Stepwise substitution of an antibody Fv against a DUF5076 domain-containing protein

The target was a DUF5076 domain-containing protein from Caulobacteraceae, and the binder was an antibody Fv with a heavy chain (HC) and a light chain (LC). All structures and outcomes below were computed, not measured, so every statement about binding is a prediction from models.

Target sequence: MKSIGIPPAALEDEKSVEMARVWVARKGLHCVLNIGTYRNSKIREAKAWGVMLADMARHIGDALAAEGFEEDAASALEEVRRAMAQELDAPTSAASGEFRRTKQ

Starting binder sequence: VH: EVQLVESGGGVVQPGRSLRLSCAASGFTFDDYNMHWVRQAPGKGPEWVAVIFRKSSTSHSADSVKGRFTISRDNSFNTLYLQMNSLGPEDTAVYYCARERDTPLPLGLLGPLDFWGQGTLVTVSS VL: QSVLTQPPSVSGAPGQRVTISCTGSSSNIGGFDLVHWYQQLPGRAPKLLIFDNDDRASGVPDRFSGSKSGTSASLAITGLQTEDEAYYYCQSGYLFRATVVFGGGTKVTVL

Predicted starting complex, target first:
Amino acid sequence: MKSIGIPPAALEDEKSVEMARVWVARKGLHCVLNIGTYRNSKIREAKAWGVMLADMARHIGDALAAEGFEEDAASALEEVRRAMAQELDAPTSAASGEFRRTKQ
Amino acid sequence: EVQLVESGGGVVQPGRSLRLSCAASGFTFDDYNMHWVRQAPGKGPEWVAVIFRKSSTSHSADSVKGRFTISRDNSFNTLYLQMNSLGPEDTAVYYCARERDTPLPLGLLGPLDFWGQGTLVTVSS
Amino acid sequence: QSVLTQPPSVSGAPGQRVTISCTGSSSNIGGFDLVHWYQQLPGRAPKLLIFDNDDRASGVPDRFSGSKSGTSASLAITGLQTEDEAYYYCQSGYLFRATVVFGGGTKVTVL
């Protein structure tokens, strides 16, 4: 099994929710997304996903700097932002994935 | 009935320390994020710190970071604020407040649905 | 830096409608998804009035209402009464990325 373990904070918080599973497989990105969790919320779900992605980008930047793969976290984050913007504006890969809805 | 009662305020000289307490009753204290909010005379409220439910994890405003420490004792339903290196700018009424639960908050601050009466801290020479 | 801007005061005669605006700075435009409103009577602690943009707290009369559009939120008081004379504060923010902030407050005066 190649899956990454559940974070301790999620194990300790009975109100925690898994929002995504993300795998590189068959040369592409495959995602299972927990869609619909904000349907009874005044928070717009697309914006919540945007916040989650931004937090992941900052965490990636911090981790790359801490491991010495990047000079510092700010430089690492800027490269993540640049690459993301380029792929959103002009997608060159046909990444496929599965989307799952949360039963409510 | 939800009740929050602050204590420990008083007059102190600059540079000194003070510890505030907030006794909670009428709800399951351990289930809620708890806050300190202060209000200087004639001014609006200023958020000071939060400590998360069932946790020692906390965050503080930049204006008090490194000087103030929020903590909680869930066995005695008590919230604390340790205030070190006090200056005149820390003069305020200090309120204990409970955060209403917000599902899937992603760091979003929820509403503070119950507040104590406050305890006055005066820093003067 | 995040700052919520409110008018310093508004006034109205009994029975009239008043509104109080709460506007985010350009640096946090669209960053505050939920806005909460508090009433503070003289000499008292703030009391939750409206939460999550437009939900009334328990015991709050329906003449109080809230709304949010884009980077601005509004509290409306219809049928203004003398006991509504108080300070009103908006509040929003994120703990980890933006400062948790209260607006500077609006004094409502009943003429």

Residues are numbered sequentially along each chain, not by an antibody numbering scheme.

The site on the target combined an acidic patch (Glu12, Asp13, Glu14) next to Lys15, a loop from Thr37 to Ile43, and a helix face carrying Lys47, Ala48, Val51, Met52 and Asp55. In the starting model, HC Arg53 and Lys54 in CDR-H2 met the acidic patch, and HC Asp101 formed a salt bridge with target Lys15. Leucines of CDR-H3 covered the loop and part of the helix. LC Asp33 paired with target Lys47, while LC Asp54 and Asp55 paired with target Lys42. Each step below changed the working design, meaning the best design so far, and replaced it only if the prediction improved.

1. Step 1 combined the substitutions HC R53Y, HC K54R, LC G30E and LC D33F. Against the working design, this variant lost on predicted affinity by a wide margin and was not carried forward. HC Arg53 and Lys54 had formed salt bridges with the target's acidic patch, LC Gly30 had made a backbone hydrogen bond to target Lys47, and LC Asp33 had paired with the same lysine. The variant gave no trustworthy binding arrangement, so its new contacts are unknown. One plausible factor was that Phe33 could not replace the charge pairing of Asp33.

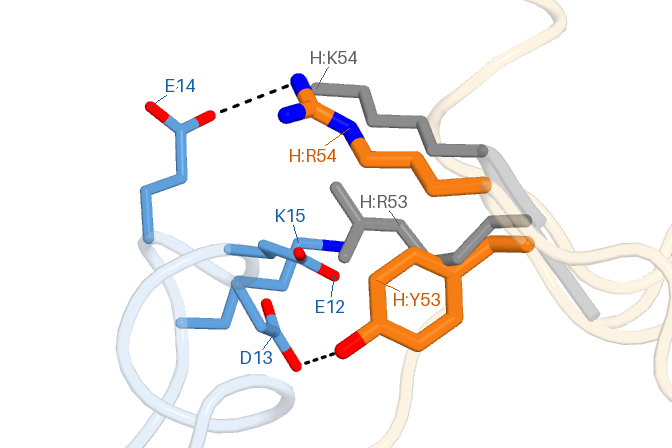
HC R53Y and K54R near target Glu12, Asp13, Glu14 and Lys15, with the old side chains in gray, the new ones in orange and the target's residues in blue. Each close-up shows one of several predicted models, with close polar atoms joined by dashes; some don't hold up in repeat predictions, and the text doesn't count them.

2. Step 2 combined HC R53W, LC D33H, LC D52R and LC D55W. With these substitutions, the binder was predicted to bind the target far less avidly, and the working design stayed as it was. In CDR-L2, LC Asp52 had made a backbone hydrogen bond to target Lys42, and LC Asp55 had formed a salt bridge with it. The model did not settle on a dependable pose for the variant. Placing Arg52 near a target lysine while removing Asp55 probably exchanged attraction for repulsion, although the four changes cannot be separated.

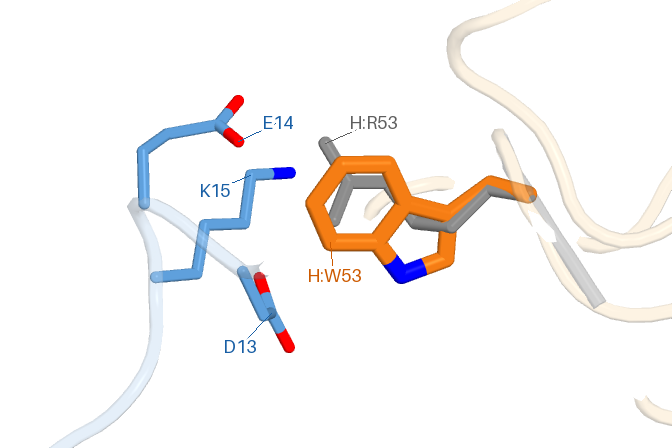
HC R53W near target Asp13, Glu14 and Lys15, with the variant laid onto the earlier design's pose.

3. Step 3 made one substitution in CDR-L1, LC G31I. Introducing it into the binder kept the predicted affinity about the same, and the working design was retained. LC Gly31 had only grazed target Lys47. Ile31 made a similarly light contact with Lys47 and reached the edge of target Val51. The added apolar side chain probably met too little of the target to matter.

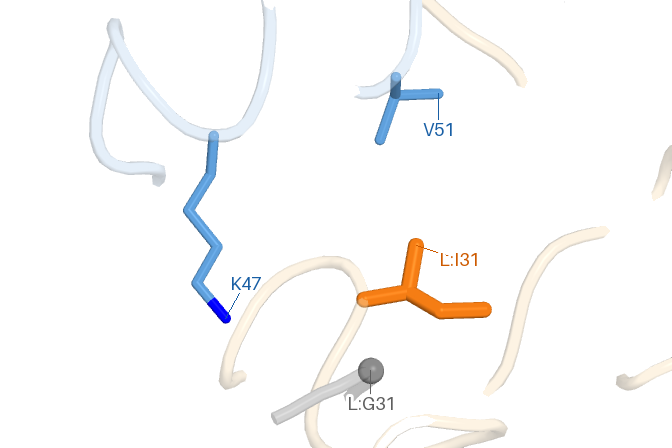
LC G31I near target Lys47 and Val51.

4. Step 4 paired LC D33W with LC D52F. The variant's predicted affinity was much lower than that of the working design, so neither substitution was kept. LC Asp33 had both packed against target Lys47 and formed a salt bridge with it, while LC Asp52 had held target Lys42 through its backbone. No reliable pose was obtained for the aromatic pair. The likeliest cost was the loss of negative charge facing two target lysines.

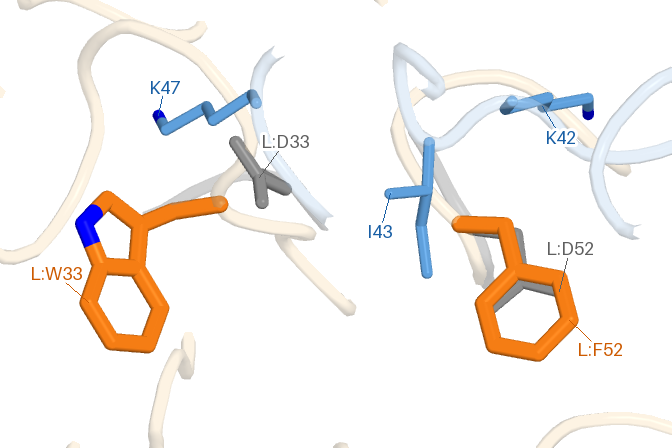
LC D33W and D52F near target Lys42, Ile43 and Lys47, with the variant laid onto the earlier design's pose.

5. Step 5 made one substitution in CDR-H3, HC P103D. Against the working design, this variant won on predicted affinity and became the new working design. HC Pro103 had made no lasting contact, whereas Asp103 formed a salt bridge with target Lys15. The pose also shifted. HC Leu106 now packed against target Tyr38 and made a backbone hydrogen bond to it, and HC Leu104 moved from target Val17 to Asn40. In exchange, HC Arg53 lost its salt bridge with target Asp13, and HC Lys54 lost its own with Glu14. The new pairing of opposite charges at Lys15 was a likely contributor.

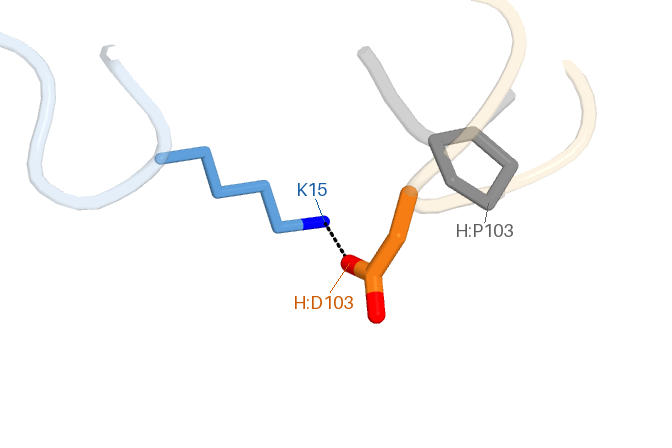
HC P103D near target Lys15, with the old binder laid onto the new pose.

6. Step 6 combined HC L104F, HC P105N, LC L34Y and LC R97P. With these substitutions, the binder was predicted to bind the target far less avidly, and the working design was unchanged. HC Leu104 had packed on target Asn40, HC Pro105 on target Ile43, and LC Leu34 on target Lys42 and Ile43. LC Arg97 had paired with target Asp55, though it also lay close to the like-charged target Arg58. The variant yielded no dependable pose. The bulkier Tyr34 may have fitted poorly where leucine had packed, but no single change can be blamed.

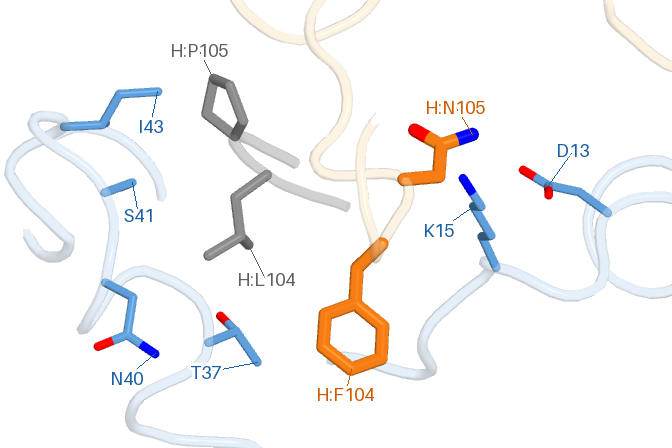
HC L104F and P105N near target Asp13, Lys15, Thr37, Asn40, Ser41 and Ile43, with the variant laid onto the earlier design's pose.

7. Step 7 paired HC R53Y with LC A98P. Introducing both raised the binder's predicted affinity for the target, and the pair was carried forward. HC Arg53 had kept a salt bridge with target Glu14 but sat close to the like charge of target Lys15. Tyr53 packed across target Asp13, Glu14 and Lys15, made a hydrogen bond to Asp13, and bonded to the backbone of Glu14 and Lys15. HC Lys54 regained its salt bridge with Glu14, and HC Ser55 and Thr57 formed hydrogen bonds to target Glu12, while HC Leu108 lost its packing on Ile43. LC residue 98 made no lasting contact before or after. An uncharged aromatic residue that can also hydrogen-bond probably suited this mixed-charge patch, although the pair was not tested separately.

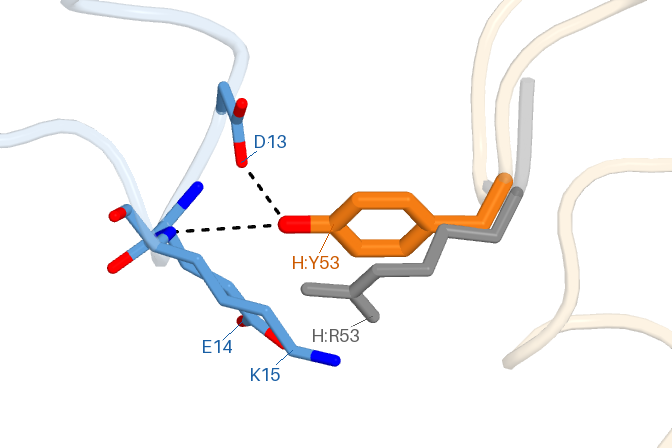
HC R53Y near target Asp13, Glu14 and Lys15.

8. Step 8 paired HC L106P with LC N53W. The variant's predicted affinity was similar to that of the working design, which was kept. HC Leu106 had packed on target Tyr38, Ser41 and Ile43 and made a backbone hydrogen bond to Tyr38. Pro106 kept that bond and the Tyr38 packing but lost the other two contacts. In CDR-L2, LC Asn53 had only brushed target Lys42, whereas Trp53 packed against it. The lost and gained packing may roughly have balanced.

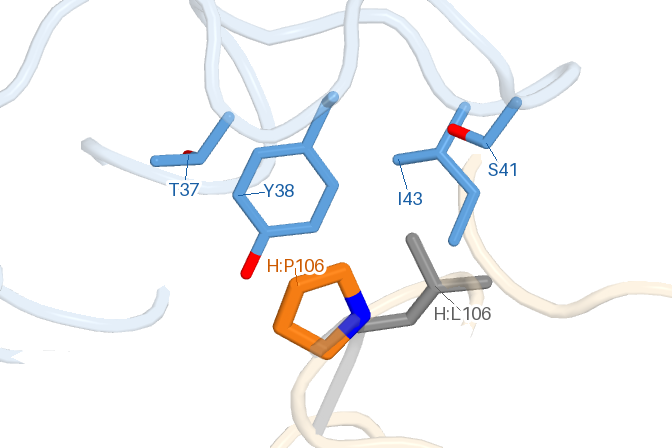
HC L106P near target Thr37, Tyr38, Ser41 and Ile43.

9. Step 9 tested HC L106P alone. Against the working design, the variant tied on predicted affinity and was not adopted. Pro106 again kept the backbone hydrogen bond to target Tyr38 and the packing there, and it also touched target Val17. Neighboring HC Pro105 gained packing on target Ser41, while HC Leu104 lost its contact with Asn40. Keeping the contacts with Tyr38 probably explains why this smaller side chain was tolerated.

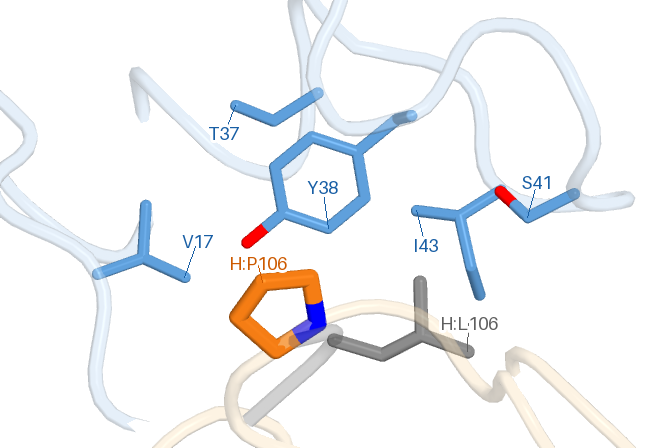
HC L106P near target Val17, Thr37, Tyr38, Ser41 and Ile43.

10. Step 10 combined HC S56G, HC T57R, HC D101E and LC D54Q. With these substitutions, the binder was predicted to bind the target less avidly, and the working design stood. HC Arg57 replaced threonine's hydrogen bond to target Glu12 with a salt bridge and packed on target Ala9. HC Glu101 preserved the salt bridge with target Lys15. HC Gly56 lost a marginal contact with Glu12, and HC Ser55 lost its hydrogen bond there. LC Gln54 still packed on target Lys42 but no longer formed a salt bridge, and LC Ile29 gained packing on target Val51. The neutral Gln54 facing a lysine was one plausible source of the loss.

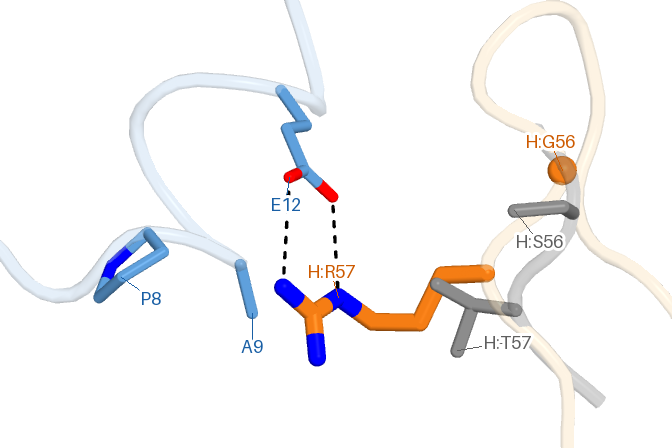
HC S56G and T57R near target Pro8, Ala9 and Glu12.

11. Step 11 made one substitution in CDR-L3, LC G93A. Introducing it kept the binder's predicted affinity about the same, and the working design was retained. Neither Gly93 nor Ala93 made a lasting contact with the target. A small change away from the interface would be expected to have little effect.

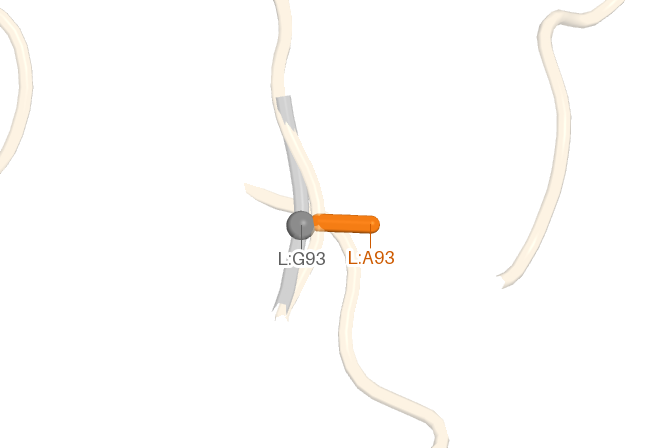
LC G93A, with no target residue close enough to be drawn.

12. Step 12 combined HC Y53H, HC D103P, LC G31Y and LC L95M. The variant's predicted affinity was lower than that of the working design, and nothing was carried forward. HC His53 kept a hydrogen bond to target Asp13 and packing on Glu14 and Lys15, but it lost tyrosine's bonds to the target backbone. HC Pro103 gave up a light contact with target Lys15, and LC Tyr31 lost glycine's backbone hydrogen bond to target Lys47. HC Ser55 also lost its bond to target Glu12. LC Met95 kept the packing on target Ile43, Ala48 and Val51 and added Tyr38. The thinner hydrogen bonding probably outweighed that extra apolar contact.

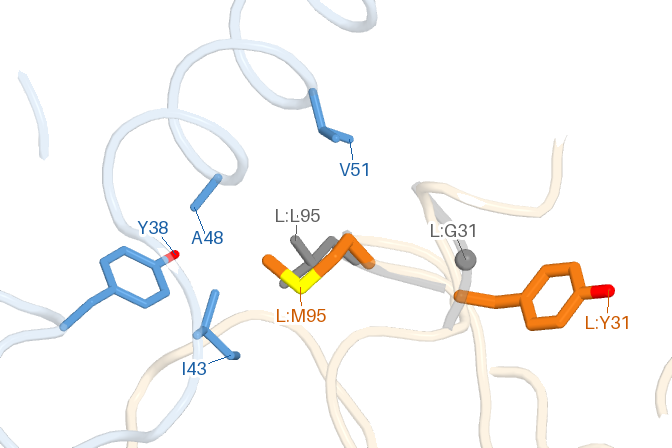
LC G31Y and L95M near target Tyr38, Ile43, Ala48 and Val51.

13. Step 13 combined HC P105R, HC L106P, LC N53W and LC R97Y. Against the working design, this variant won on predicted affinity, and all four substitutions were carried forward. HC Arg105 only skimmed target Ile43, where Pro105 had packed on target Val17. HC Pro106 packed on target Thr37 and Tyr38 and kept its backbone bond to Tyr38, while LC Trp53 packed on target Lys42. LC residue 97 made no lasting contact before or after. HC Leu104 gained a backbone hydrogen bond to target Ser41, and HC Leu108 packed on Ile43 again. The backbone bond to target Lys47 passed from LC Gly31 to LC Phe32. L106P and N53W had only tied in step 8, so Arg105, Tyr97 or the full combination probably mattered, though the contacts do not show how.

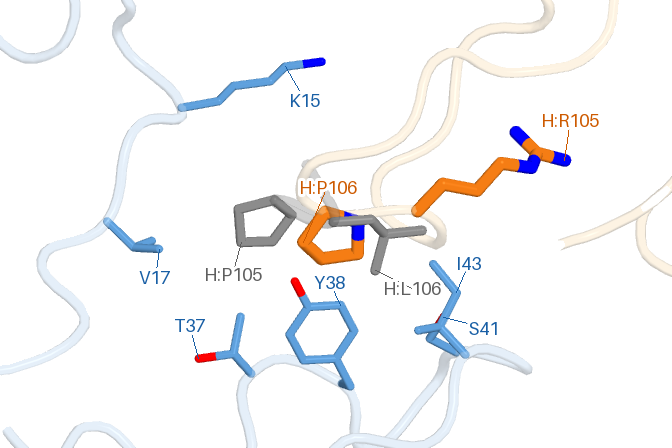
HC P105R and L106P near target Lys15, Val17, Thr37, Tyr38, Ser41 and Ile43.

14. Step 14 combined HC T57I, LC L34A, LC D52G and LC F96I. With these substitutions, the binder was predicted to bind the target far less avidly, and the working design was kept. HC Thr57 had formed a hydrogen bond to target Glu12, and LC Asp52 had held target Lys42 through its backbone. LC Leu34 had packed on target Lys42 and Ile43, and LC Phe96 on Ala48, Val51 and Met52. No credible pose emerged for the variant. Trimming the apolar side chains at LC 34 and 96 probably reduced the packing, but the effects cannot be separated.

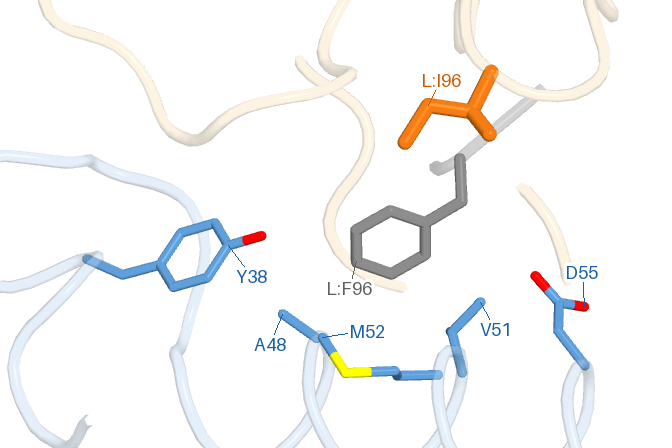
LC F96I near target Tyr38, Ala48, Val51, Met52 and Asp55, with the variant laid onto the earlier design's pose.

15. Step 15 combined HC D30S, HC D103P, HC L104P and LC I29S. Introducing them kept the binder's predicted affinity about the same, and the working design did not change. HC Asp103 had formed a salt bridge with target Lys15, but Pro103 merely grazed Asn40. HC Asp101 lost its own salt bridge with Lys15. HC Pro104 gave up leucine's packing on Asn40 and its backbone bond to Ser41. HC residue 30 made no lasting contact in either version, and LC Ser29 lost a faint touch on target Lys47. With so many contacts lost, the modelled interface does not explain the tie.

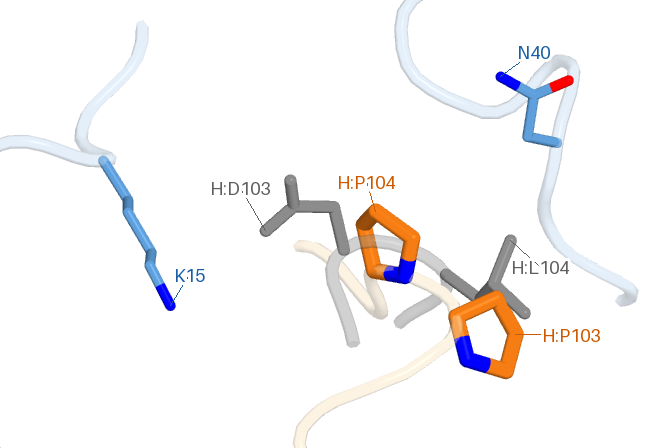
HC D103P and L104P near target Lys15 and Asn40.

16. Step 16 changed four adjacent CDR-H3 residues: HC D103P, L104P, R105P and P106L. The variant's predicted affinity was lower than that of the working design, and none of the changes was kept. The salt bridge from HC Asp103 to target Lys15 disappeared, as did HC Leu104's contacts with Asn40 and Ser41. HC Pro105 packed on target Tyr38, Ser41 and Ile43, and HC Leu106 on Val17, Met19 and Tyr38, with its backbone bond to Tyr38 intact. The light chain loosened: Phe32 lost its backbone bond to target Lys47, Leu95 its packing on Ile43, and Phe96 its packing on Ala48. Those light-chain losses may have cancelled the new apolar contacts.

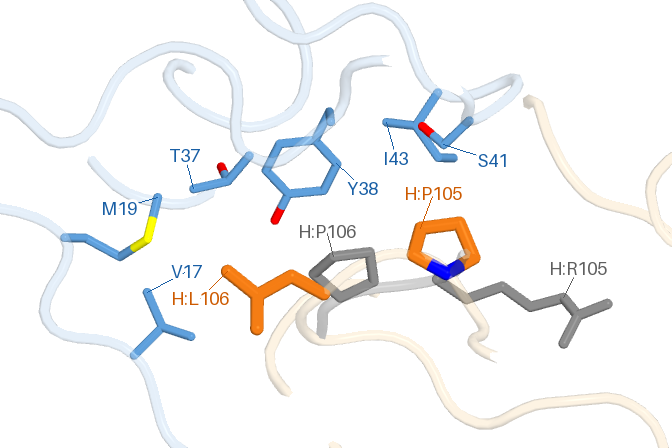
HC R105P and P106L near target Val17, Met19, Thr37, Tyr38, Ser41 and Ile43.

17. Step 17 combined HC S55R, HC R105V, LC L95A and LC F96L. Against the working design, this variant lost on predicted affinity by a wide margin and was set aside. HC Ser55 had no lasting contact in the working design, and HC Arg105 only skimmed target Ile43. LC Leu95 had packed on target Ile43 and Val51, and LC Phe96 on Ala48, Val51 and Met52. The variant had no trustworthy pose. Smaller side chains at LC 95 and 96 probably covered less of the apolar helix face, although the heavy-chain changes may also have contributed.

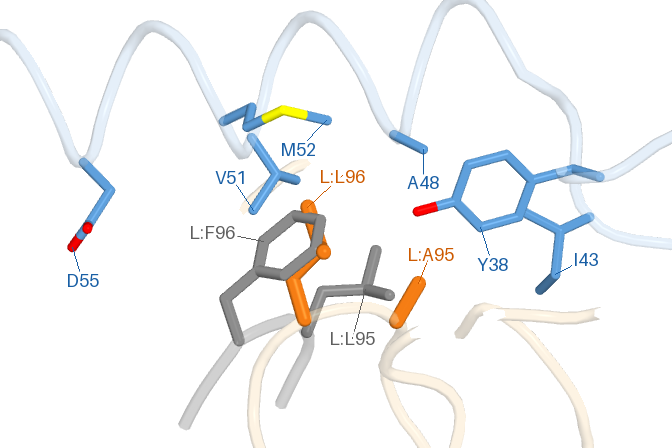
LC L95A and F96L near target Tyr38, Ile43, Ala48, Val51, Met52 and Asp55.

18. Step 18 made one substitution in CDR-L3, LC L95K. With it, the binder was predicted to bind the target far less avidly, and the working design remained in place. LC Leu95 had packed on target Ile43 and Val51, and no reliable pose was found with lysine there. A charged side chain was probably a poor match for this apolar surface. Because nothing else changed, the predicted loss belongs to this substitution.

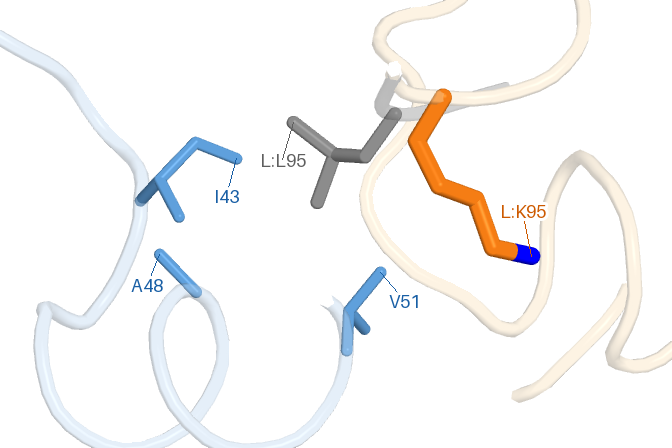
LC L95K near target Ile43, Ala48 and Val51.

The best design overall was the one reached in step 13. It was predicted to bind far better than the starting binder, and its modelled interface carried moderate confidence.

Final binder sequence: VH: EVQLVESGGGVVQPGRSLRLSCAASGFTFDDYNMHWVRQAPGKGPEWVAVIFYKSSTSHSADSVKGRFTISRDNSFNTLYLQMNSLGPEDTAVYYCARERDTDLRPGLLGPLDFWGQGTLVTVSS VL: QSVLTQPPSVSGAPGQRVTISCTGSSSNIGGFDLVHWYQQLPGRAPKLLIFDWDDRASGVPDRFSGSKSGTSASLAITGLQTEDEAYYYCQSGYLFYPTVVFGGGTKVTVL

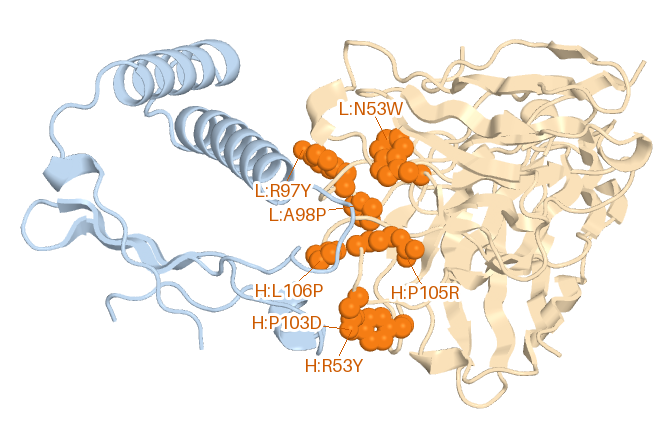
The whole final complex, with the target in pale blue, the binder in pale orange and the side chains that differ from the start as orange spheres.

What this target wants from a binder

The predictions favored a binder that matched the charged ends of the site and kept its center apolar. At the acidic patch, Tyr at HC 53 was part of an improved design, alongside HC Lys54 paired with target Glu14 and HC Thr57 bonded to Glu12. Trp and His at HC 53 appeared only in weaker combinations. So did Tyr, once, before the pose shifted, so the surroundings of this residue mattered too.

Target Lys15 called for an acidic partner. HC P103D alone gave a predicted gain, although a later combination without that aspartate tied. Along the Tyr38 loop, HC 106 accepted either Leu or Pro when tested alone, perhaps because both kept the backbone bond to Tyr38.

On the light chain, acidic residues at 33, 54 and 55 paired with target Lys47 and Lys42, and every combination that replaced one of them was predicted to be weaker. Trp at LC 53 added packing on Lys42, but its own effect was not isolated.

The clearest warning concerned LC 95, which faced target Ile43 and Val51: it favored an apolar side chain, and lysine there was predicted to be very costly. Combined changes also argued for keeping Leu at LC 34 and Phe at LC 96. Above all, the predictions advised against placing charge on the apolar helix face or removing negative charge beside the target's lysines.